# Nanobody recognition of a Bacillota ABC transporter ATP-binding protein

The target was an ABC transporter ATP-binding protein from Bacillota: MAFPFLKVEGLSLTLKGEPILKNVSLEAYPGEVVGIVGRNGSGKSMLFKCIAGLVTPQSGEVWVGDFDVVKKRRFPPDFGALIEKPGFIGSLSAYENLKILASIQGKIGRAEIMEALRIVGLEHAARTKVRKFSVGMKQRLGIAQAFMERPKLLLLDEPTSGLDADGVAMLHDLVKRLKAEGVTILLTSHIREDIEALSDRVLQMDRGSLVGSMSRSVIRRSDERRE

Starting nanobody, numbered sequentially along the chain: QVQLQESGGGLVQAGSSLRLACAATGSIFSFLLMGWYRQAPGKQRGMVAIIANSGITYYADSVKGRFTISRDNAKNTVYLQMNSLKPEDTATYYCHALRAFGGGMLSDEYPYWGQGTQVTVSS

Computed backbone of the complex, before any changes:
């Protein structure tokens, strides 16, 4: 029997009297890539923040494996995320930033950190202070920190934003590899090609609610083109 | 409603010591990083020292060997022991804290800052 690795049930959030999330429910399974689409302000980033334990909803549940995020109010174990614009310590190098993050769990060392930097194309800048990084370099560093500890659940909020063509190709290859390794992945993108290339299932978000879904076979539109 | 409250600043002679403290209140979570930044008139705010919840520390080159950062995780408090103070250390010192790096290090809008405490070192 397959069990979801991520379970969100009845999640509602109101901030300053404004409903931001309205009874949101979803499940995601090992090796599944779930794309989430919707306009800016539809609640996608706020949903990710609730899953990450950064924002506490008024009601509902979030489970990452056996970890009750709402009750514990902290970052789940075996979890990685790139949510909104990454915020690094500008006066420290790329490597130093990742070393601090890796020290939280103590699961990885220098070799794994340097490999993550190589995969995202930053090995040449490992000792460069992040305040000197371009927007695209900060995005690549954010991707590196998100996967470097080999999480079982990965949230990627607009992961191709700020990347050149080589960076987009790198991100696509990375997601496909992590999916093949059994990682559960949720991602958002305003670029339809990203969603279509990567997603097994697509959920549509509108004004704080999930209002539709679509499977891989429908996403490919194979049936539409053969008709 | 997290608040960072600094204490321990003041006016001292060169060669003296001061100990700054910063307590975080109103938080139900631990911070990944706590630390101290400083800003002298006409200069940009710069990192002085930071300490992770794991105990890993980083210092600006100008204070290495003279300043020691420490933290008490149970009290959500960070300390800066400043020895052998120089007139160049004169600045407003700001407590800084970052919440846990929820995968991808939180954006610049999540760091917390104190209101600052003045340290003045006369020659």
């Amino acid at each position: 029997m397959a069990f979801p690795f991520l379970k969100v049930e009845g999640l509602s959030l109101t901030l300053k009297g404004e409903p931001i999330l309205k009874n949101v429910s979803l499940e995601a399974y090992p090796g599944e890539v779930v794309g989430i689409v919707g306009r800016n302000g539809s609640g996608k980033s706020m949903l990710f923040k609730c899953i990450a334990g950064l924002v506490t909803p008024q009601s509902g549940e979030v489970w990452v494996g056996d970890f009750d995020v709402v009750k514990k109010r902290r970052f789940p174990p075996d979890f990685g995320a790139l949510i909104e614009k990454p915020g690094f310590i500008g006066s420290l190098s790329a490597y130093e930033n990742l070393k601090i993050l890796a020290s939280i769990q103590g699961k990885i060392g220098r070799a794994e950190i340097m490999e993550a930097l190589r995969i995202v194309g930053l090995e040449h800048a490992a000792r460069t202070k992040v305040r000197k990084f371009s927007v695209g370099m900060k995005q690549r560093l954010g991707i590196a920190q998100a996967f470097m500890e080999r999480p079982k659940l990965l949230l990627l909020d607009e992961p191709t934003s700020g990347l050149d063509a080589d960076g987009v190709a790198m991100l696509h290859d990375l997601v496909k590899r992590l999916k093949a390794e059994g990682v559960t992945i949720l991602l958002t993108s305003h670029i339809r090609e990203d969603i279509e290339a990567l997603s097994d299932r697509v959920l549509q978000m509108d004004r704080g609610s999930l209002v539709g879904s679509m499977s891989r076979s429908v996403i490919r539109r194979s049936d539409e083109r053969r008709e | 409603q997290v608040q960072l409250q600094e204490s321990g600043g003041g006016l001292v002679q060169a060669g003296s010591s001061l100990r700054l403290a910063c307590a975080a209140t109103g938080s139900i979570f631990s911070f990944l990083l706590m630390g101290w930044y400083r800003q002298a008139p006409g200069k940009q705010r710069g990192m002085v020292a930071i300490i992770a919840n794991s105990g890993i520390t980083y210092y600006a080159d100008s204070v290495k060997g003279r300043f020691t950062i420490s933290r008490d995780n149970a009290k959500n408090t960070v300390y800066l022991q400043m020895n052998s103070l120089k007139p160049e250390d004169t600045a407003t010192y700001y407590c800084h804290a970052l919440r846990a790096f929820g995968g991808g290090m939180l954006s610049d809008e999540y760091p917390y800052w104190g209101q600052g405490t003045q340290v003045t070192v006369s020659s």

The structures and binding effects described here were estimated by computation, and none was measured.

Step 1. G103T + E109G, both in CDR3, reduced predicted binding relative to the starting nanobody, which remained the template. Gly103 had only grazed the target's Phe75, Gly80, Ala81 and Gln145, whereas threonine lay against its Glu149. Replacing Glu109 removed a negative charge close to the target's Glu84, but the binder's Tyr110 also lost its hydrogen bond to target Lys49. Any relief of repulsion was apparently outweighed.

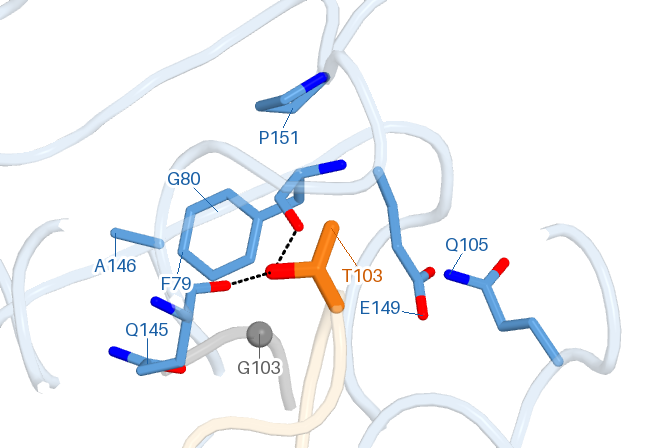
G103T with the old binder laid onto the new pose, showing the old side chain in gray, the new in orange and target residues, including Gln145 and Glu149, in blue. Dashes in these pictures mark polar contacts in a single prediction; a bond that most other predictions lack is treated as absent in the text.

Step 2. Y58W + R99H + G103A + S107P was strongly disfavored by the calculation. In the template, Tyr58 of CDR2 rested on the target's Leu92, Glu96 and Ile100, while Arg99 of CDR3 hydrogen-bonded to the target backbone at Gly53 and Leu54. The variant could not be placed reliably, so the effects of the larger ring, the shorter histidine and the backbone-restricting proline remained unknown.

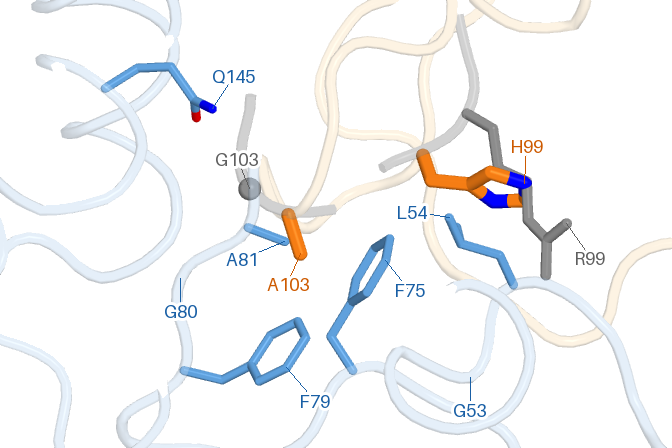
G103A and R99H, shown with target Gly53, Leu54, Phe75 and Gln145.

Step 3. Y58R + F101Y gave a much poorer predicted binder. Arginine introduced a flexible, charged chain where Tyr58 had covered a partly hydrophobic patch, and tyrosine added a hydroxyl to a CDR3 ring that had only brushed the target's Phe75. The first replacement altered the more substantial contact and was the likelier cause, although no dependable model of the complex emerged.

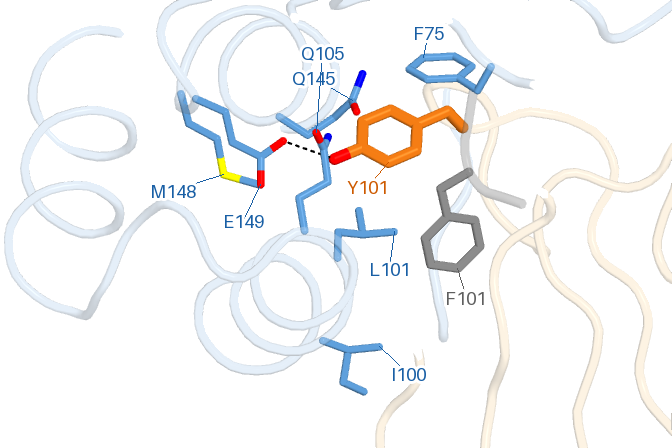
F101Y, with Phe75, Gln105 and Gln145 among the target residues drawn.

Step 4. With S54D + Y58G + G104L + D108F, predicted binding was greatly reduced. In CDR2, the replacements removed the ring at position 58 and put a charge where Ser54 had hydrogen-bonded to the target's Ser103. In CDR3, they added bulk at positions in light contact with target Gln145 and Gly87. The binding geometry became uncertain, so lost contacts could not be distinguished from crowding.

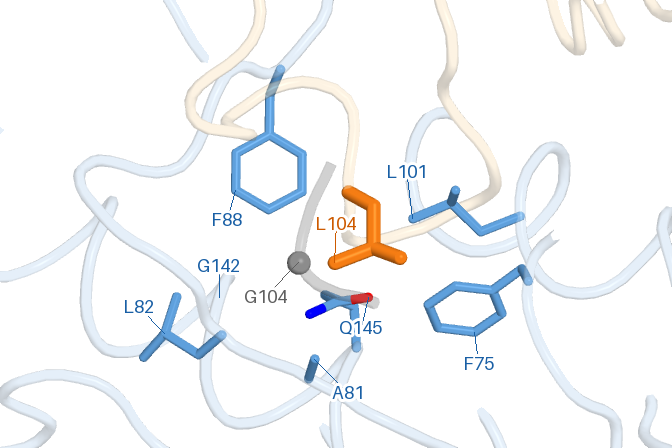
G104L laid onto the template's pose, with target Ala81, Phe88, Leu101 and Gln145.

Step 5. L98E + R99N + G103A + S107K underperformed badly in silico. Of these CDR3 residues, only Arg99 had been firmly engaged, at the target's Gly53 and Leu54. Asparagine can also donate hydrogen bonds, but has less reach, and the loop acquired new charges at positions 98 and 107. Without a credible bound structure, the contacts could not explain the decline.

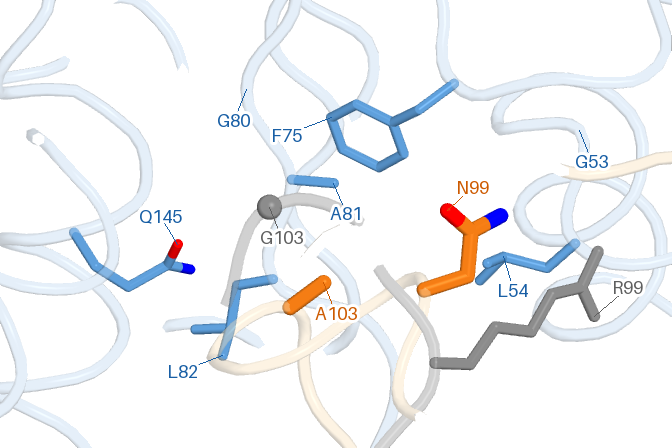
G103A and R99N, shown with target Gly53, Leu54, Gly80 and Ala81.

Step 6. S54N + Y58F + D108W + Y110D was predicted to bind worse. The nanobody shifted on the target. Asn54 preserved the hydrogen bond to target Ser103, but Phe58 retained only Ile100 among the tyrosine's partners. Trp108 spread over the target's Lys49, Leu54 and Ile83, while Asp110, despite its complementary charge, gave up the packing and hydrogen bond with Lys49. The new tryptophan contacts seemingly did not repay these losses.

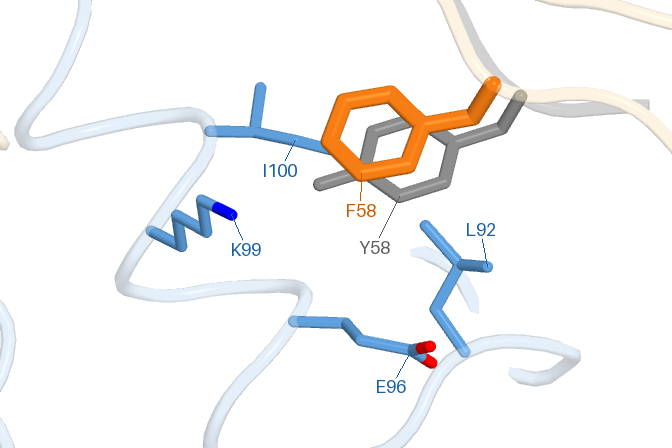
Y58F beside target Leu92, Glu96, Lys99 and Ile100.

Step 7. Y58E + A100I was heavily disfavored by the calculation. The binder's Ala100 had made no persistent contact, whereas Tyr58 had faced the target's Leu92, Ile100 and acidic Glu96. A carboxylate would be expected to suit that surface poorly. This remained an inference, since the variant had no well-defined placement and isoleucine might also have disturbed CDR3.

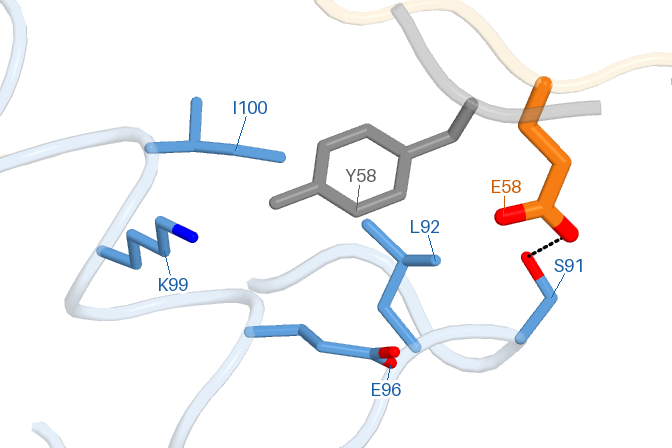
Y58E, shown with target Ser91, Leu92, Glu96 and Ile100.

Step 8. Y58H + R99G + G102Y + E109K produced a far poorer predicted binder. Lysine at 109 could in principle have turned repulsion from the target's Glu84 into attraction. However, the variant also lacked the hydrogen-bonding side chain of Arg99 and carried a smaller, more polar ring at 58. Its modelled complex was too uncertain to show whether the charge reversal had any merit.

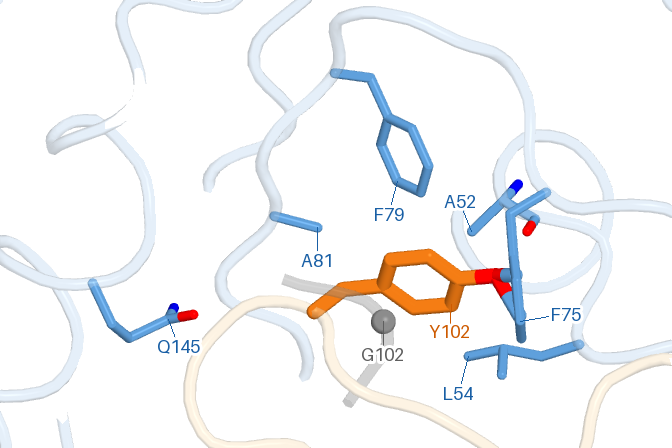
G102Y, shown with target Leu54, Phe75, Phe79 and Ala81.

Step 9. R99I + G102Y + G103V + M105F underperformed in silico, leaving the starting nanobody as the template. Tyr102 lay along the target from Phe75 to Phe79, touched Gln105 and hydrogen-bonded to the backbone of Asp78 and Phe79. Val103 also met target Phe75 and Phe79. Against these gains, Ile99 made no lasting contact and Tyr110 lost its bond to target Lys49. Phe105 left the methionine's site on target Gly87, Phe88 and Leu101 for Leu54 and Ile83. Extensive new packing thus appeared insufficient to replace the established contacts.

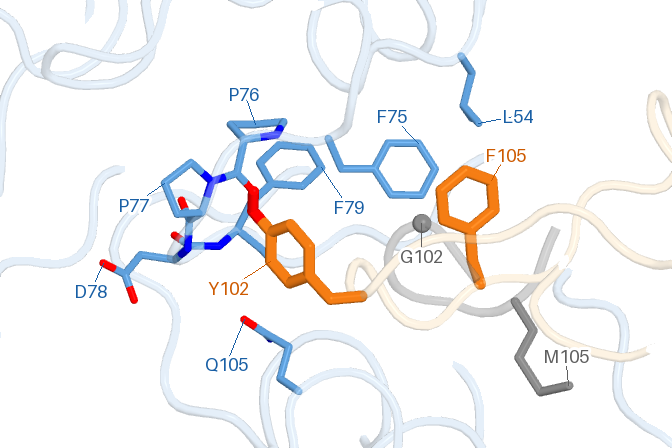
G102Y and M105F with the old binder laid onto the new pose, showing target Leu54, Phe75, Asp78 and Phe79.

Step 10. Y58F + L98Q + R99L + M105L improved predicted binding, and the variant became the template. Phe58 kept all the tyrosine's packing partners, suggesting that the hydroxyl was dispensable. Gln98 hydrogen-bonded to the backbone of target Gly87, where leucine had made no stable contact. Leu99 exchanged the arginine's backbone bonds for nonpolar contact with target Phe75, which Phe31 of CDR1 now also met, and the Leu105 backbone bonded to target Gln145. The binder's Leu32, Ile50 and Tyr110 lost interactions with target Ile104, Ile89 and Lys49, respectively. No single replacement could be credited with the net gain.

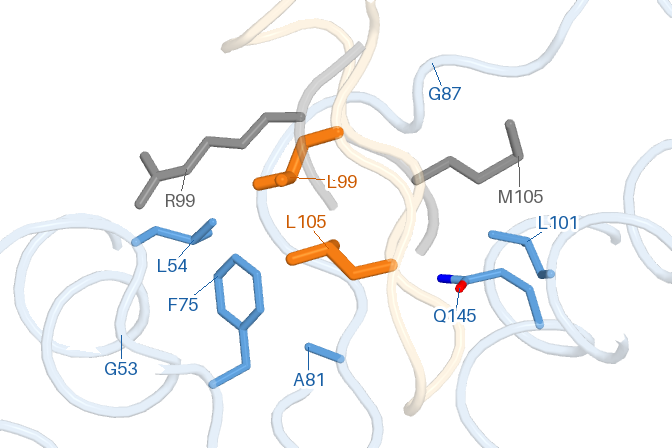
M105L and R99L, shown with target Leu54, Phe75, Gly87 and Gln145.

Step 11. L33F + L105W + S107W + Y110D was predicted to bind much worse than the new template. Leu33 of CDR1 had fitted against the target's Ile89 and Ile100, while Ser107 and Tyr110 had made only glancing contact. Introducing three bulky aromatic side chains may have overfilled the interface, but there was no trustworthy structure to confirm this.

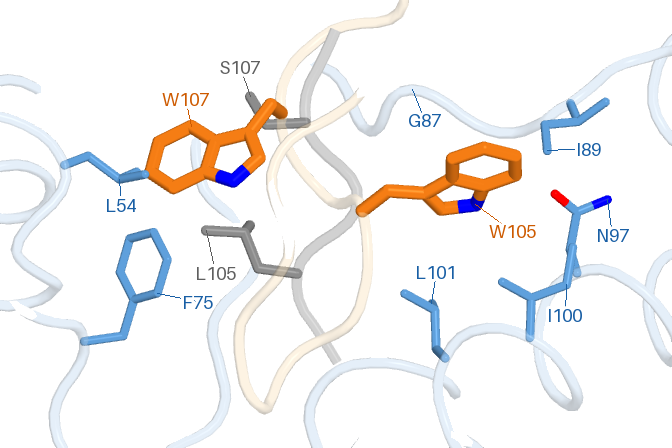
L105W and S107W laid onto the template's pose, with target Gly87, Ile89, Ile100 and Leu101.

Step 12. F31N + F101V was favored by the calculation and carried forward into the template. Asn31 still lay against the target's Phe75, and Val101 against its Phe75 and Phe79, so neither contact required an aromatic partner. Ile50 of CDR2 also regained its packing with target Ile89. The smaller side chains may have let the nanobody settle more closely, although their contributions were not separated.

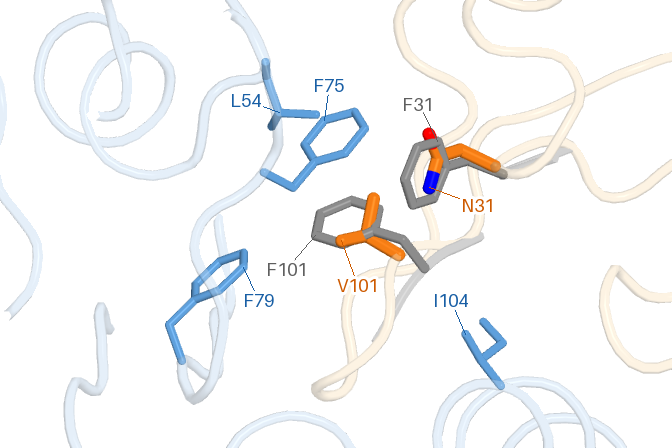
F101V and F31N beside target Leu54, Phe75, Phe79 and Ile104.

Step 13. After L33M + N53H + F58W + V101I, predicted binding was sharply reduced. Ile101 additionally reached target Leu54, but the other replacements all shed target contacts: Met33 lost Ile89, His53 lost Ile104, and Trp58 lost Leu92 and Glu96. The binder's Ser54 and framework Met47 also parted from target Ser103 and Ser91. This pattern suggested that the surface around the target helix bearing Ile100 demanded matching shape as well as hydrophobicity.

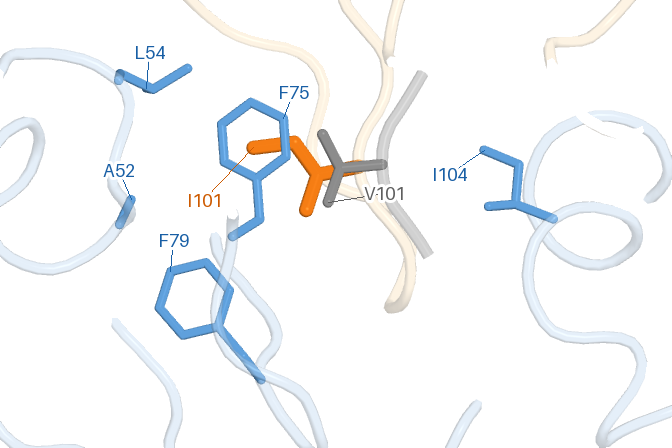
V101I beside target Leu54, Phe75, Phe79 and Ile104.

Step 14. S54M + F58Y + G102R + L106F greatly underperformed the template in silico. Tyr58 packed much as phenylalanine had, and Arg102 gained hydrogen bonds to the target's Gln105 and Pro76 backbone. Met54, however, touched target Ser103 without bonding to it. Phe106 left the leucine's site on target Gly87, Phe88 and Leu101 for Leu54 and Ile83, as Phe105 had done in step 9. The backbone bond to Gly87 passed from binder position 106 to Leu105, Gln98 lost its own bond there, and Asn53 left target Ile104. A displaced CDR3 plausibly contributed to the decline.

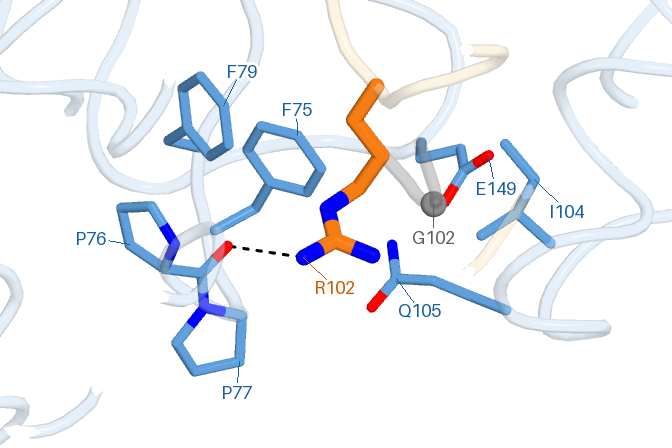
G102R with the old binder laid onto the new pose, showing target Pro76, Pro77, Phe79 and Gln105.

Step 15. F58E + G102R + G104S + Y110F was a much poorer predicted binder, and the template was retained. Arg102 formed a salt bridge with target Glu149 and the Gly103 backbone bonded to target Gln145, while Ser104 and Phe110 made little or no contact. Glu58 still touched target Leu92, but lost Ile100 and brought its charge close to Glu96. The binder's Met47, Ile50 and Asn53 lost their packing too. Repulsion and loosening around CDR2 probably outweighed the new polar bonds.

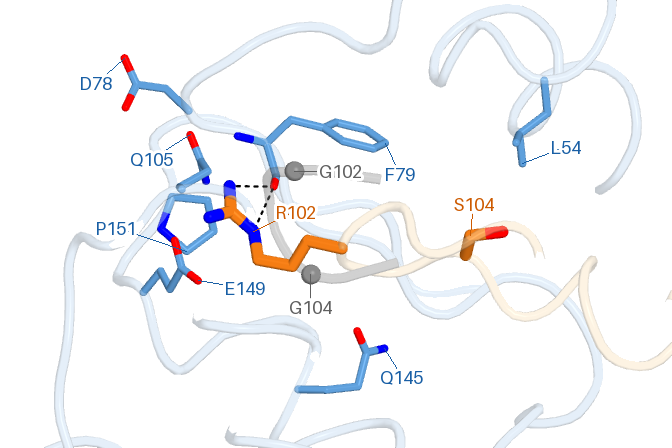
G102R and G104S with the old binder laid onto the new pose, showing target Gln105, Gln145 and Glu149.

The best design was the template from step 12, which carried F31N + Y58F + L98Q + R99L + F101V + M105L. Its interface was modelled with confidence, and it was predicted to bind far better than the starting nanobody.

Final sequence: QVQLQESGGGLVQAGSSLRLACAATGSIFSNLLMGWYRQAPGKQRGMVAIIANSGITFYADSVKGRFTISRDNAKNTVYLQMNSLKPEDTATYYCHAQLAVGGGLLSDEYPYWGQGTQVTVSS

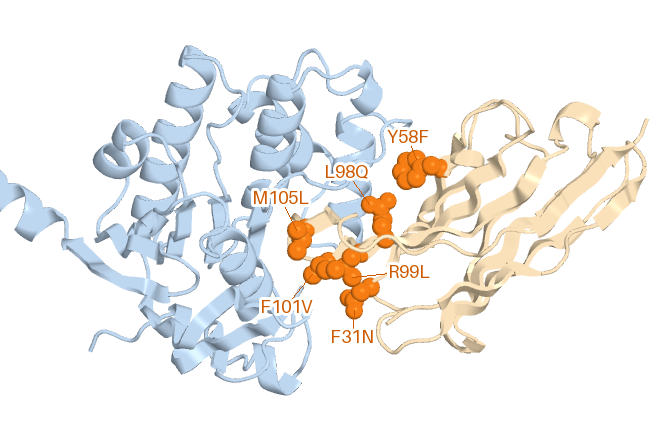
The whole final complex, with the target in pale blue, the binder in pale orange and side chains that differ from the start as orange spheres.

Along the target helix bearing Ile100 and the loop before it, the predictions favored closely fitted, largely hydrophobic packing. The binder's Leu33 and Ile50 covered target Ile89, its Leu33, Ile56 and Phe58 met Ile100, and its Met47 touched Ser91. Small polar residues completed this face, with Asn53 against target Ile104 and Ser54 hydrogen-bonded to target Ser103. Position 58 appeared to need a phenylalanine or tyrosine ring: every variant with another residue there was strongly disfavored, though always alongside other replacements.

Elsewhere, the predictions favored moderately sized side chains and hydrogen bonds involving the backbone. The binder's Asn31, Leu99 and Val101 gathered around target Phe75, and its Leu105 backbone bonded to target Gln145. The Gln98 amide and Leu106 backbone engaged target Gly87, with the Leu106 side chain on target Phe88 and Leu101. Glu109 formed a salt bridge with target Lys49 despite the nearby Glu84. The features to avoid, judging from disfavored combinations, were charge or extra bulk at 58, aromatic residues at 105 or 106, large replacements for the glycines at 102 to 104, and new contacts gained at the expense of those at the helix and Gly87.